The target is UPF0251 protein E3J35_00775 from an archaeon, a member of a protein family whose function is still uncharacterised. The binder is an antibody Fv, a heavy variable domain (VH) paired with a light one (VL). Every structure and every effect described here is what a structure prediction model expects, and none of it has been measured, so real binding may differ. Residues are numbered sequentially along each chain as shown.

Target sequence: MPGGRRRRGRYRGRRWITEIPDQTFFQPRGLTPWQTNVITITLEELEALRLVDFQGHEQEDAAALMGVSRKTLWNDLKSARKKVATALIKGYAIQIEGGNYALRGEVW

Starting design, VH then VL: VH: EVKLVESGGGLVAPGGSLKLSCAASGFTYTPLVASWVRQTPEKRLEWVAYIKTHRNKKYYPDTVKGRFTISRDNAKNTLYLQMSSLKSEDTAIYYCIRNYDNNAYWGQGTTLTVSS VL: DVLMTQTPLSLPVSLGDQASISCRSSQTLLNKYGINQVEWYLQKPGQSPKLLIYRASNRASGVPDRFSGSGSGTDFTLKISRVEAEDLGVYYCFQPLKDPPTFGGGTKLEIK

This is the structural model for those sequences.
């Protein structure tokens, strides 16, 4: 678990997430590393996509599952959607890394 | 506007050490690879290190392996090359490079001279 | 290591001439997806190298259409249809496909 407060120069509350994915790196086939950029999607951004776009929860329900306000969920979702679209349009690699989170059901 | 600025070059005696820096600005996205290339006095270009964004894997040719270390600080958007056990054949202009949006951006270079 | 051999080493030209520079690799640079992984750079006097061509034939952003790249496998060519003064300098081919990445020895384009 991330310790302390104000990680990377900002205050962000811990978000509850379902799981850490087995696959954390995606890239276009046929390119060398010299030919592309990387978009980083954080674990909480991925969770917003999972709950809303993959599982179909309403945003208010997804926010409750993550333990955040609806506004915070909406910001994470907006950021995640932009990052996925950018990667697909520009041909960038995606890595899933970082964020301030805890697994849902974990004892504190 | 994208920009790369190398610094830290100078005159060093054989066996010495020096750390180069490359500050990056204007890049919206992180390249998958960042690298150092040197240009010898004979104008030959030689790759000397690269680091992958994923898992920070580092790669070196045999000519510098064990003597040079590439690293980066993502918070400062800065790439480093730590050099030790320097030899006269390491004398060169050192460039940092980022491949970005189907282009390759090189800094202005910083010069290392290894001389007795 | 992949050896990248450029010819000629020096290419004197008059302004307006067509110029052609060859790069031959010791191993194929055609990857398993059918993409030739060759780049061309120009280093003008007193400057760092700048990318002209990537993946053998694609012009980098801002590169004039008088530059064209061609070739496949082990034989690659850079052509300049009408040489201008700003085109003078040293041209390098480069392969990013096989480790270690390697450069050609350079071709100096100069006024005769």
């Amino acid at each position: 678990m991330p310790g302390g407060r104000r990680r990377r120069g900002r205050y962000r509350g811990r978000r509850w997430i379902t799981e850490i994915p087995d696959q954390t790196f995606f890239q276009p086939r046929g390119l060398t590393p010299w030919q592309t950029n990387v978009i980083t999607i954080t674990l909480e951004e991925l969770e917003a996509l999972r709950l809303v776009d993959f599982q179909g929860h309403e945003q208010e329900d997804a926010a409750a599952l993550m333990g955040v306000s609806r506004k915070t969920l909406w910001n994470d979702l907006k950021s995640a959607r932009k990052k996925v679209a950018t990667a697909l349009i520009k041909g960038y690699a995606i890595q899933i890394e970082g964020g301030n989170y805890a697994l849902r059901g974990e004892v504190w | 506007e994208v920009k790369l600025v190398e610094s830290g070059g100078g005159l060093v005696a054989p066996g010495g050490s020096l750390k180069l820096s490359c500050a990056a600005s204007g890049f919206t996205y992180t390249p998958l690879v960042a690298s150092w290339v040197r240009q010898t006095p004979e104008k030959r270009l030689e790759w000397v290190a690269y680091i992958k964004t994923h898992r920070n894997k580092k790669y070196y040719p045999d000519t510098v392996k064990g003597r040079f270390t590439i690293s980066r600080d993502n918070a400062k958007n800065t790439l480093y090359l730590q050099m030790s056990s320097l030899k006269s054949e390491d004398t060169a202009i050192y460039y940092c490079i980022r491949n970005y949006d189907n282009n390759a951006y090189w800094g202005q270079g910083t010069t290392l001279t290894v001389s007795s | 290591d992949v050896l990248m051999t450029q010819t000629p080493l020096s290419l004197p030209v008059s302004l307006g001439d067509q110029a052609s520079i060859s790069c031959r690799s010791s191993q194929t640079l055609l990857n398993k997806y059918g993409i030739n992984q060759v780049e061309w750079y120009l280093q003008k006097p007193g400057q760092s190298p700048k990318l002209l061509i990537y993946r053998a034939s694609n012009r980098a952003s801002g590169v004039p259409d008088r530059f064209s790249g061609s070739g496949s496998g082990t034989d690659f060519t850079l052509k300049i249809s009408r040489v201008e003064a700003e085109d003078l300098g040293v041209y390098y081919c480069f392969q990013p496909l096989k480790d270690p990445p390697t450069f050609g020895g350079g071709t100096k384009l100069e006024i005769k």

In the predicted complex, the antibody covers a target loop running from Gly30 to Asn37, together with the strand that follows it and parts of a nearby helix and strand. The first VH loop lies along this stretch. VH Leu32 sits among target Phe25, Pro33, Thr36 and Val38 and pairs backbone to backbone with Thr36, while VH Thr30 pairs the same way with Val38. Target Trp34 is the central feature: VH Val33, Ser35, Tyr50 and Asn99 and VL Pro96 and Pro101 all pack against it. At the edges, VH Asp101 hydrogen-bonds to target Tyr92, and VL Tyr33 hydrogen-bonds to target Arg29. This design is the first baseline, and each variant is compared with the best design so far.

The first variant carries three mutations: Y50W and Y100I in VH, and L97I in VL. In the baseline, VH Tyr50 packs on target Trp34, VH Tyr100 packs on target Asn37, and VL Leu97 only grazes target Thr32. The predicted effect is neutral, and the baseline stays. Trp50 still packs on Trp34, Ile100 keeps only a glancing contact with Asn37, and Ile97 has no lasting contact. One aromatic ring probably replaces another at position 50 without much consequence.

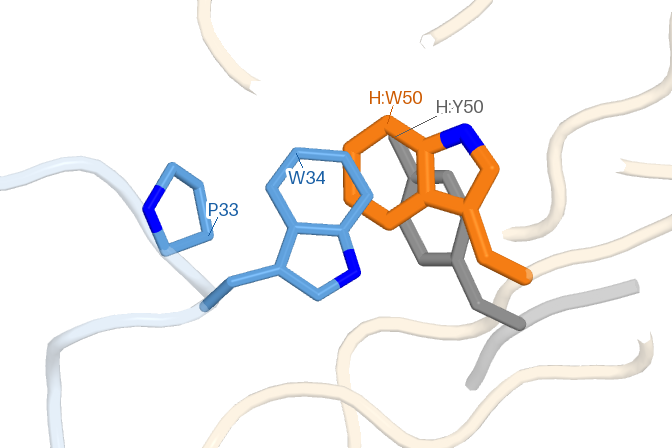
Close-up of VH Y50W beside target Pro33 and Trp34, with the old side chain in gray, the new one in orange and the target's residues in blue. Here and below, any dashes link polar atoms that lie close in one sampled model; the description keeps to bonds found in a majority of the models.

The second variant combines L32E and D101T in VH with P96Y in VL. It alters the buried Leu32, the Asp101 that bonds to target Tyr92, and a VL proline that packs on target Trp34. Together they are expected to hurt, so the baseline is kept. The model gives no reliable placement for the new side chains, so their contacts can't be read. A likely contributor is the negative charge of Glu32 in a largely greasy pocket, though the three mutations aren't separated.

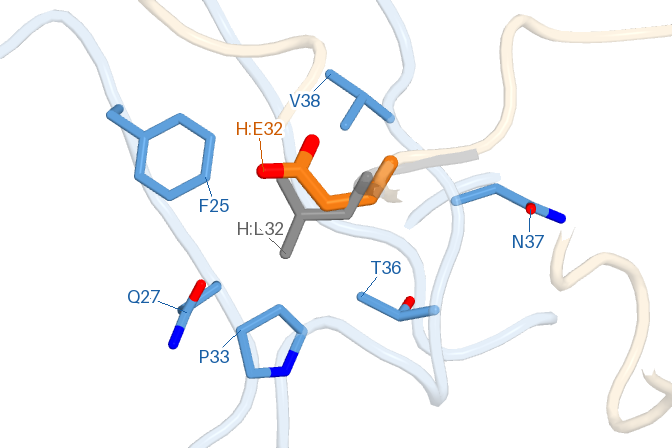
VH L32E laid onto the earlier design's pose, near target Phe25, Gln27, Pro33, Thr36, Asn37 and Val38.

Next comes a single mutation, S35V in VH. Ser35 is a small polar residue packed against target Trp34. The model expects almost no change, and the baseline remains. Val35 packs on Trp34 as well; VH Asp101 gains a salt bridge with target Lys90, while VH Val33 loses its contact with Trp34. Perhaps a small side chain of either kind is acceptable here.

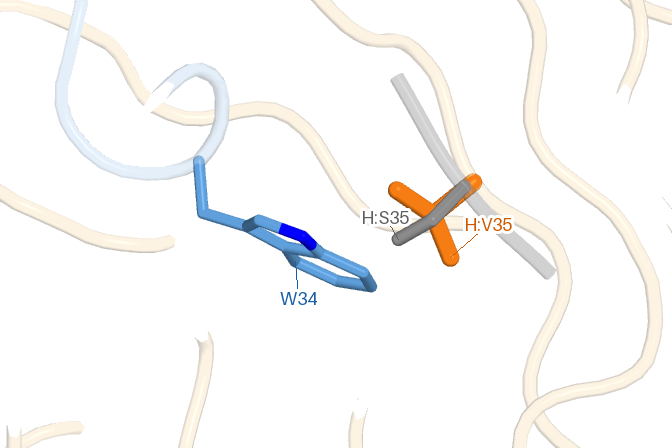
Close-up of VH S35V against target Trp34.

Another single mutation follows, N99G in VH. The side chain of Asn99 hydrogen-bonds to the backbone of target Trp34 and also packs on that residue. Removing it gives a predicted gain, and this variant becomes the new baseline. Gly99 now pairs backbone to backbone with Trp34, and its backbone also bonds to target Asn37. VH Asp101 gives up its bond to Tyr92 and forms a salt bridge with Lys90. The likely reason is that glycine, with no side chain, lets the loop's backbone come close to the target.

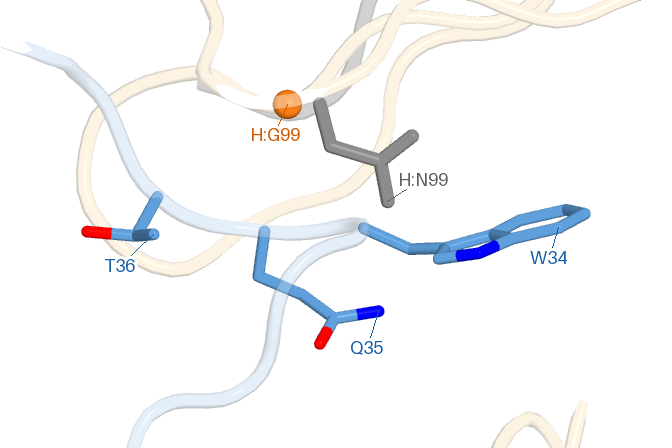
Close-up of VH N99G near target Trp34, Gln35 and Thr36.

L32D in VH is tested alone on this new baseline. Leu32 packs on target Phe25, Leu31, Pro33, Thr36 and Val38 and pairs with the backbone of Thr36. The result is a large predicted loss, and the variant is dropped. The model has no confident position for Asp32. Since nothing else changes, the loss belongs to this mutation, probably because a charged group is costly to bury among mostly nonpolar neighbours.

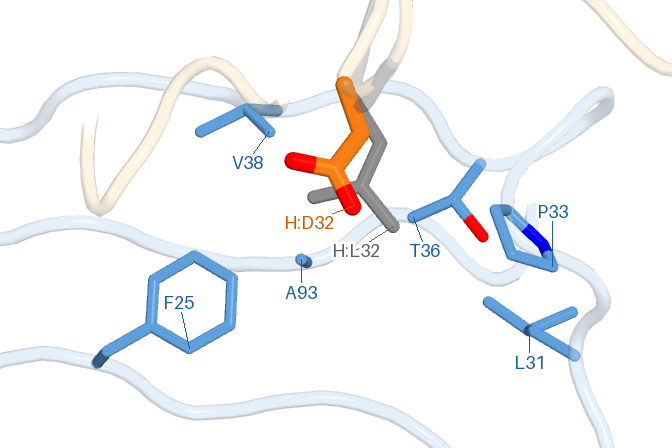
Close-up of VH L32D with target Phe25, Leu31, Pro33, Thr36, Val38 and Ala93.

The next variant joins K57E and G99N in VH with Y33D in VL. VH Lys57 has no lasting contact with the target, Gly99 makes the backbone bonds to Trp34 and Asn37, and VL Tyr33 packs on target Arg29. The trio is expected to hurt, and the baseline stands. VL Asp33 does form a salt bridge with Arg29 and bonds to the backbone of Gly30, but Asn99 returns to its side-chain bond with Trp34, and VH Asn102 loses its backbone pairing with target Gln35. Undoing N99G is the likeliest cause, as that mutation helped when made alone.

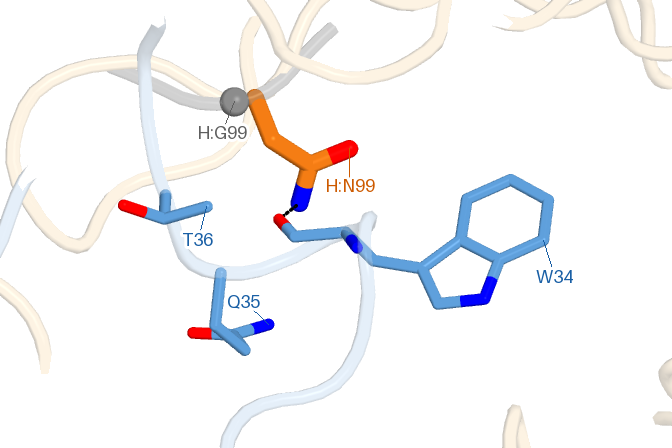
Close-up of VH G99N near target Trp34, Gln35 and Thr36.

Three VH mutations come together in the following variant: L32Y, S35T and N102D. They affect the buried Leu32, the Ser35 packed on target Trp34, and Asn102, which pairs with the backbone of target Gln35. A loss is predicted, and the baseline doesn't move. None of the new residues is placed with confidence. Tyrosine may be too bulky for the space leucine fills, but the combination leaves the blame shared.

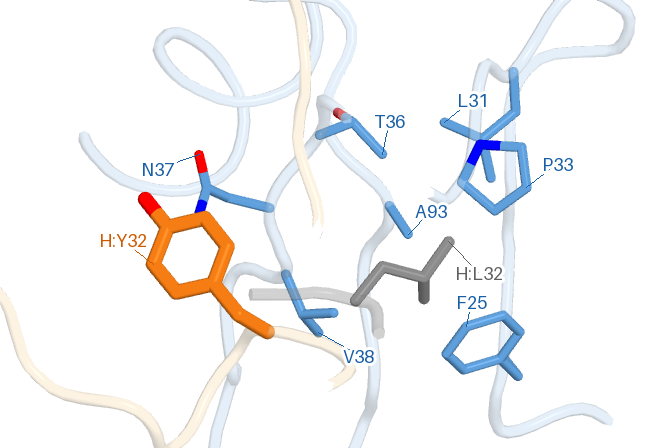
VH L32Y laid onto the earlier design's pose, with target Phe25, Leu31, Pro33, Thr36, Asn37, Val38 and Ala93.

V33A, H54S and R55I, all in VH, are tried next. Val33 packs on target Pro33 and Trp34, His54 packs on target Phe25, and Arg55 has no steady contact. This variant is expected to hurt, and it isn't carried forward. Ala33 still touches Pro33 but no longer reaches Trp34; Ser54 keeps its contact with Phe25, and VH Thr53 loses its packing on Val38. Trimming side chains at the interface probably leaves less surface in contact.

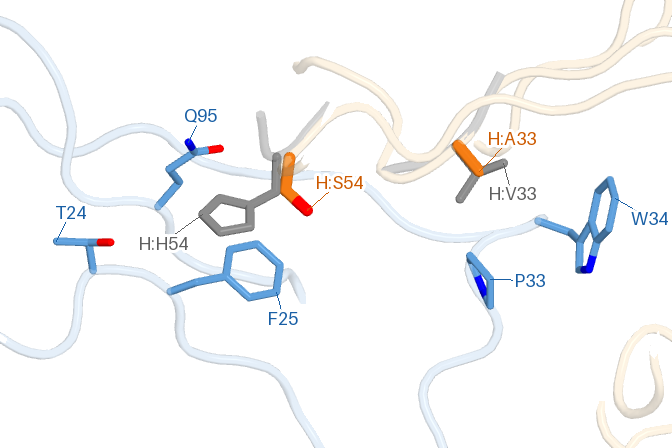
Close-up of VH V33A and H54S with target Thr24, Phe25, Pro33, Trp34 and Gln95.

Now T30I, P31I and D101Q are made together in VH. The backbone of Thr30 bonds to target Asn37 and Val38, Pro31 makes only marginal contact, and Asp101 holds a salt bridge with target Lys90 as well as a backbone bond to Asn37. The predicted loss is large, and the baseline is unchanged. The modelled placements are too uncertain to show what replaces those contacts. One plausible factor is that glutamine is uncharged and can't form a salt bridge with Lys90.

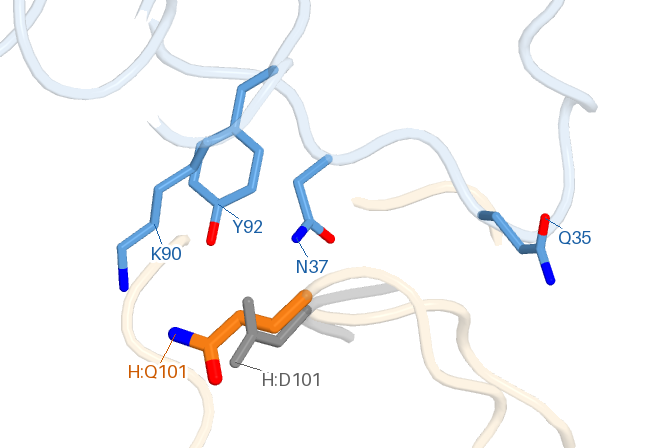
Close-up of VH D101Q with target Gln35, Asn37, Lys90 and Tyr92.

The next variant has G99L in VH with R55S and F94I in VL. Gly99 supplies the backbone bonds to Trp34 and Asn37, VL Arg55 packs on target Thr32, and VL Phe94 packs on Trp34. Here too a large loss is predicted, and the baseline holds. No dependable pose is available for the three new residues. Leucine's bulk at a position where glycine fits closely may be part of the trouble, as may the loss of an aromatic ring beside Trp34.

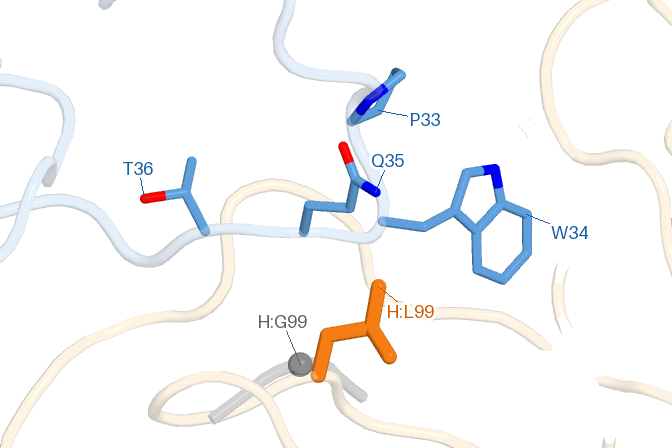
Close-up of VH G99L near target Pro33, Trp34, Gln35 and Thr36.

G99V and Y100R in VH are then paired with P96A in VL. Besides the bonds of Gly99, this touches VH Tyr100, which has slight contact with target Gln35 and Asn37, and VL Pro96, which makes slight contact with Trp34. The variant carries a predicted loss and is set aside. Its new contacts can't be read with confidence. Again a side chain is added at position 99, which may push the loop away, but the other two mutations could contribute.

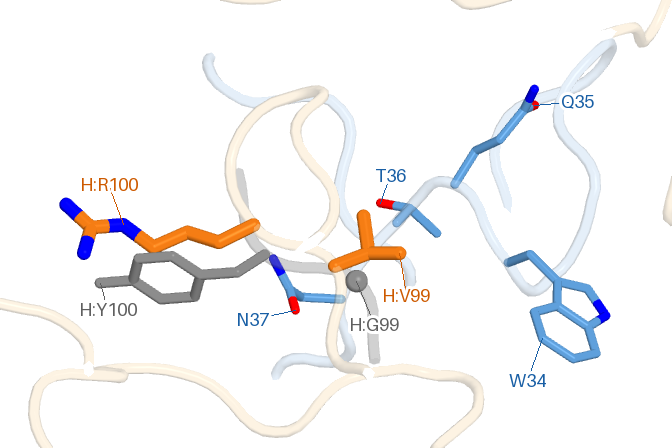
Close-up of VH G99V and Y100R with target Trp34, Gln35, Thr36 and Asn37.

A lone L32V in VH follows, at the same buried position as before. The outcome is predicted to be level with the baseline, which stays in place. Val32 gives up the contact with target Phe25 but gains one with Asn37, and it keeps the backbone pairing with Thr36. Both residues are nonpolar, which probably explains why the exchange costs so little.

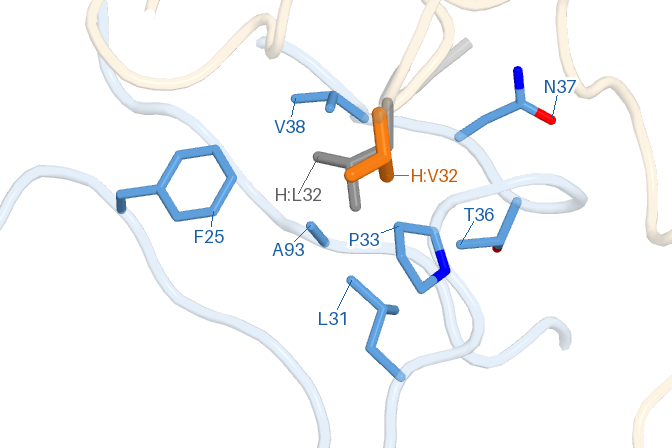
Close-up of VH L32V with target Phe25, Leu31, Pro33, Thr36, Asn37, Val38 and Ala93.

T30P, V33M and G99N are next, all in VH. They alter the backbone bonds of Thr30 to Asn37 and Val38, the packing of Val33 on Pro33 and Trp34, and the backbone bonds of Gly99. The model expects this to hurt, so the baseline carries on. The new residues have no clear modelled position. Proline's rigid backbone could disturb the pairing at position 30, though G99N may account for some of the loss.

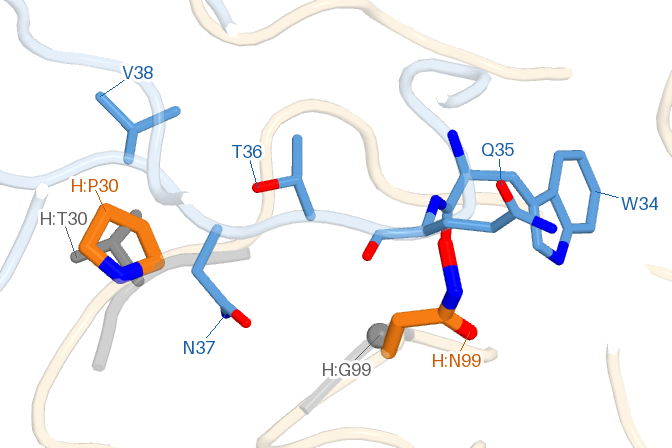
Close-up of VH T30P and G99N with target Trp34, Gln35, Thr36, Asn37 and Val38.

In VL, F94Y is tested alone. Phe94 packs on target Trp34. No real change is predicted, and the baseline is retained. Tyr94 stays packed on Trp34 and adds a hydrogen bond to it, while VL Pro101 loses its own contact there. The aromatic ring, common to both residues, is probably what matters most.

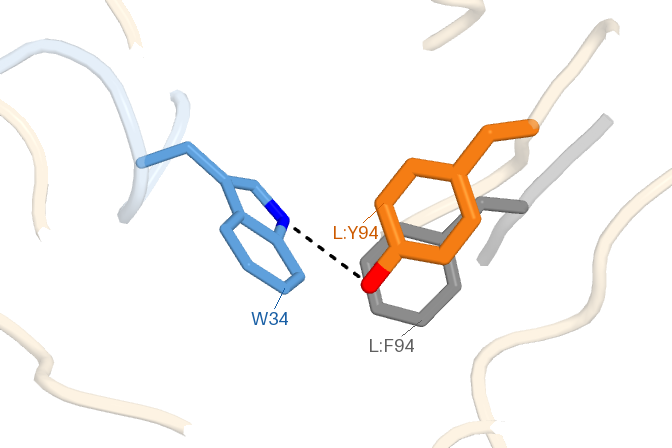
Close-up of VL F94Y against target Trp34.

The following variant combines V33I in VH with I35Y and F94W in VL. Val33 packs on target Pro33 and Trp34, VL Ile35 packs on target Gly30, and VL Phe94 packs on Trp34. Together they bring a predicted gain, and the variant becomes the baseline. All three new residues touch the same target residues as before. Elsewhere, the backbone of VH Tyr29 bonds to Asn37, VH Tyr100 pairs with the backbone of Gln35, and Asp101 regains its bond to Tyr92. Larger nonpolar and aromatic side chains may simply fill the surface better, but no single mutation can claim the gain.

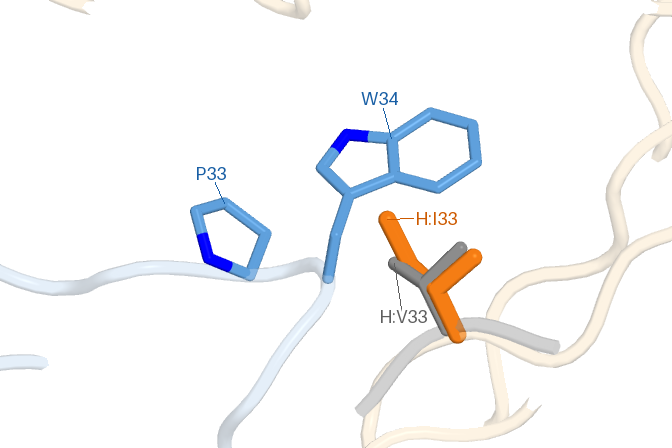
Close-up of VH V33I with target Pro33 and Trp34.

L32I and N102H in VH are now joined by Y33D in VL. Leu32 packs on target Phe25, Leu31, Pro33 and Thr36, Asn102 pairs with the backbone of Gln35, and VL Tyr33 packs on Arg29. This combination is expected to help, and it replaces the baseline. Ile32 loses Phe25 but reaches Asn37, Val38 and Ala93. His102 keeps the backbone pairing, packs on Thr36 and bonds to the backbone of Lys90. VL Asp33 forms a salt bridge with Arg29, where opposite charges plausibly help; the share of each mutation is unknown.

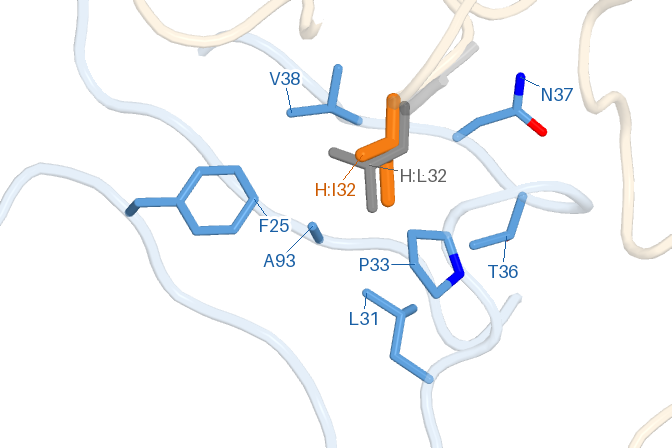
Close-up of VH L32I with target Phe25, Leu31, Pro33, Thr36, Asn37, Val38 and Ala93.

A104M in VH is made by itself. Ala104 only skims target Trp34 and Gln35. The predicted loss is large, and the baseline is kept. Met104 actually packs on both residues, yet contacts elsewhere disappear: Ile32 with Leu31, His54 with Thr24, and VL Leu51 with Gln35. The longer side chain may be too large for this spot and shift its surroundings.

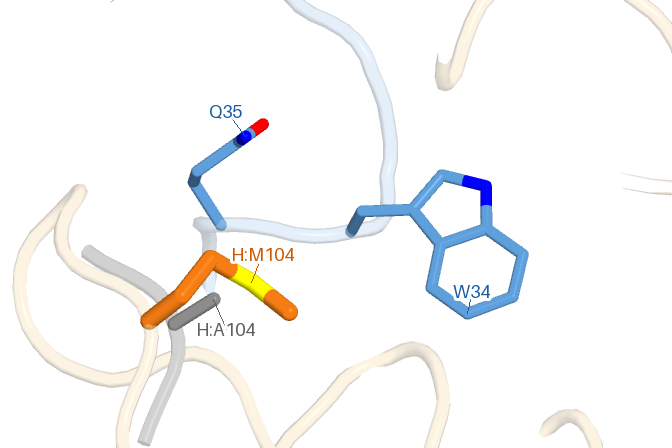
Close-up of VH A104M with target Trp34 and Gln35.

Finally, I32L, G99P and Y100N are combined in VH. Ile32 has its wide set of nonpolar contacts, the backbone of Gly99 bonds to Asn37, and Tyr100 pairs with the backbone of Gln35. A large loss is predicted, and the baseline stands. Leu32 regains Phe25 but loses Leu31, Asn37 and Ala93. Pro99 packs on Trp34, Gln35 and Thr36 without the bond to Asn37, and Asn100 barely meets Asn37. Proline's stiffness in place of glycine's freedom is a likely factor, but it isn't isolated.

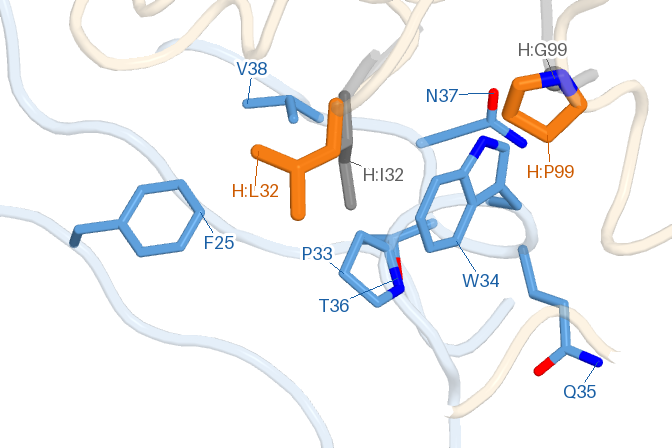
Close-up of VH I32L and G99P with target Phe25, Pro33, Trp34, Gln35, Thr36, Asn37 and Val38.

The best design overall is therefore the one carrying N99G, V33I, L32I and N102H in VH, and I35Y, F94W and Y33D in VL. It is predicted to be far better than the starting design, with moderate confidence in its modelled interface.

Final design, VH then VL: VH: EVKLVESGGGLVAPGGSLKLSCAASGFTYTPIIASWVRQTPEKRLEWVAYIKTHRNKKYYPDTVKGRFTISRDNAKNTLYLQMSSLKSEDTAIYYCIRGYDHNAYWGQGTTLTVSS VL: DVLMTQTPLSLPVSLGDQASISCRSSQTLLNKDGYNQVEWYLQKPGQSPKLLIYRASNRASGVPDRFSGSGSGTDFTLKISRVEAEDLGVYYCWQPLKDPPTFGGGTKLEIK

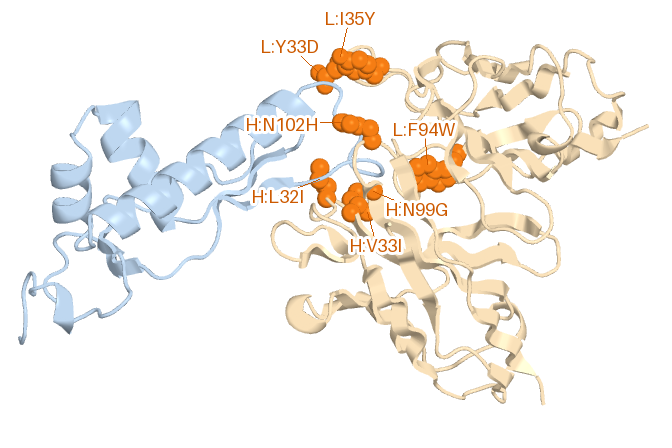
The whole final complex, with the target in pale blue, the binder in pale orange and the side chains that differ from the start as orange spheres.

Taken together, the predictions favor a binder that follows the target's loop closely with its backbone and fills the surface around it with nonpolar and aromatic side chains. VH position 32 is the clearest case. It wants a medium-sized aliphatic residue: leucine and valine are predicted to be about equal, isoleucine belongs to a combination that helps, and aspartate alone is very costly. Glutamate and tyrosine appear only in losing combinations, so the case against them is weaker.

VH position 99 favors glycine. Changing asparagine to glycine helps by itself, and every variant that puts a side chain back there is predicted to lose, though always alongside other mutations. VH position 104 should stay small, since methionine alone is expected to hurt badly.

Around target Trp34, VL position 94 suits an aromatic residue. Tyrosine matches phenylalanine, tryptophan is part of a winning set, and isoleucine appears in a losing one. VH position 33 seems to prefer a branched aliphatic such as valine or isoleucine over alanine or methionine, but it is never tested alone. VH position 35 accepts serine or valine.

Charge is best kept for the edges. VH Asp101 can reach target Lys90 and Tyr92, and both variants that replace it lose, in company with other mutations. Aspartate at VL position 33 forms a salt bridge with target Arg29 in both variants that carry it; one loses and one gains, so its own value remains open. At VH position 102, histidine belongs to a winning set and aspartate to a losing one, which is only a hint. What to avoid, then, is charge in the pocket around VH position 32, bulk or rigidity at VH position 99, and a long side chain at VH position 104.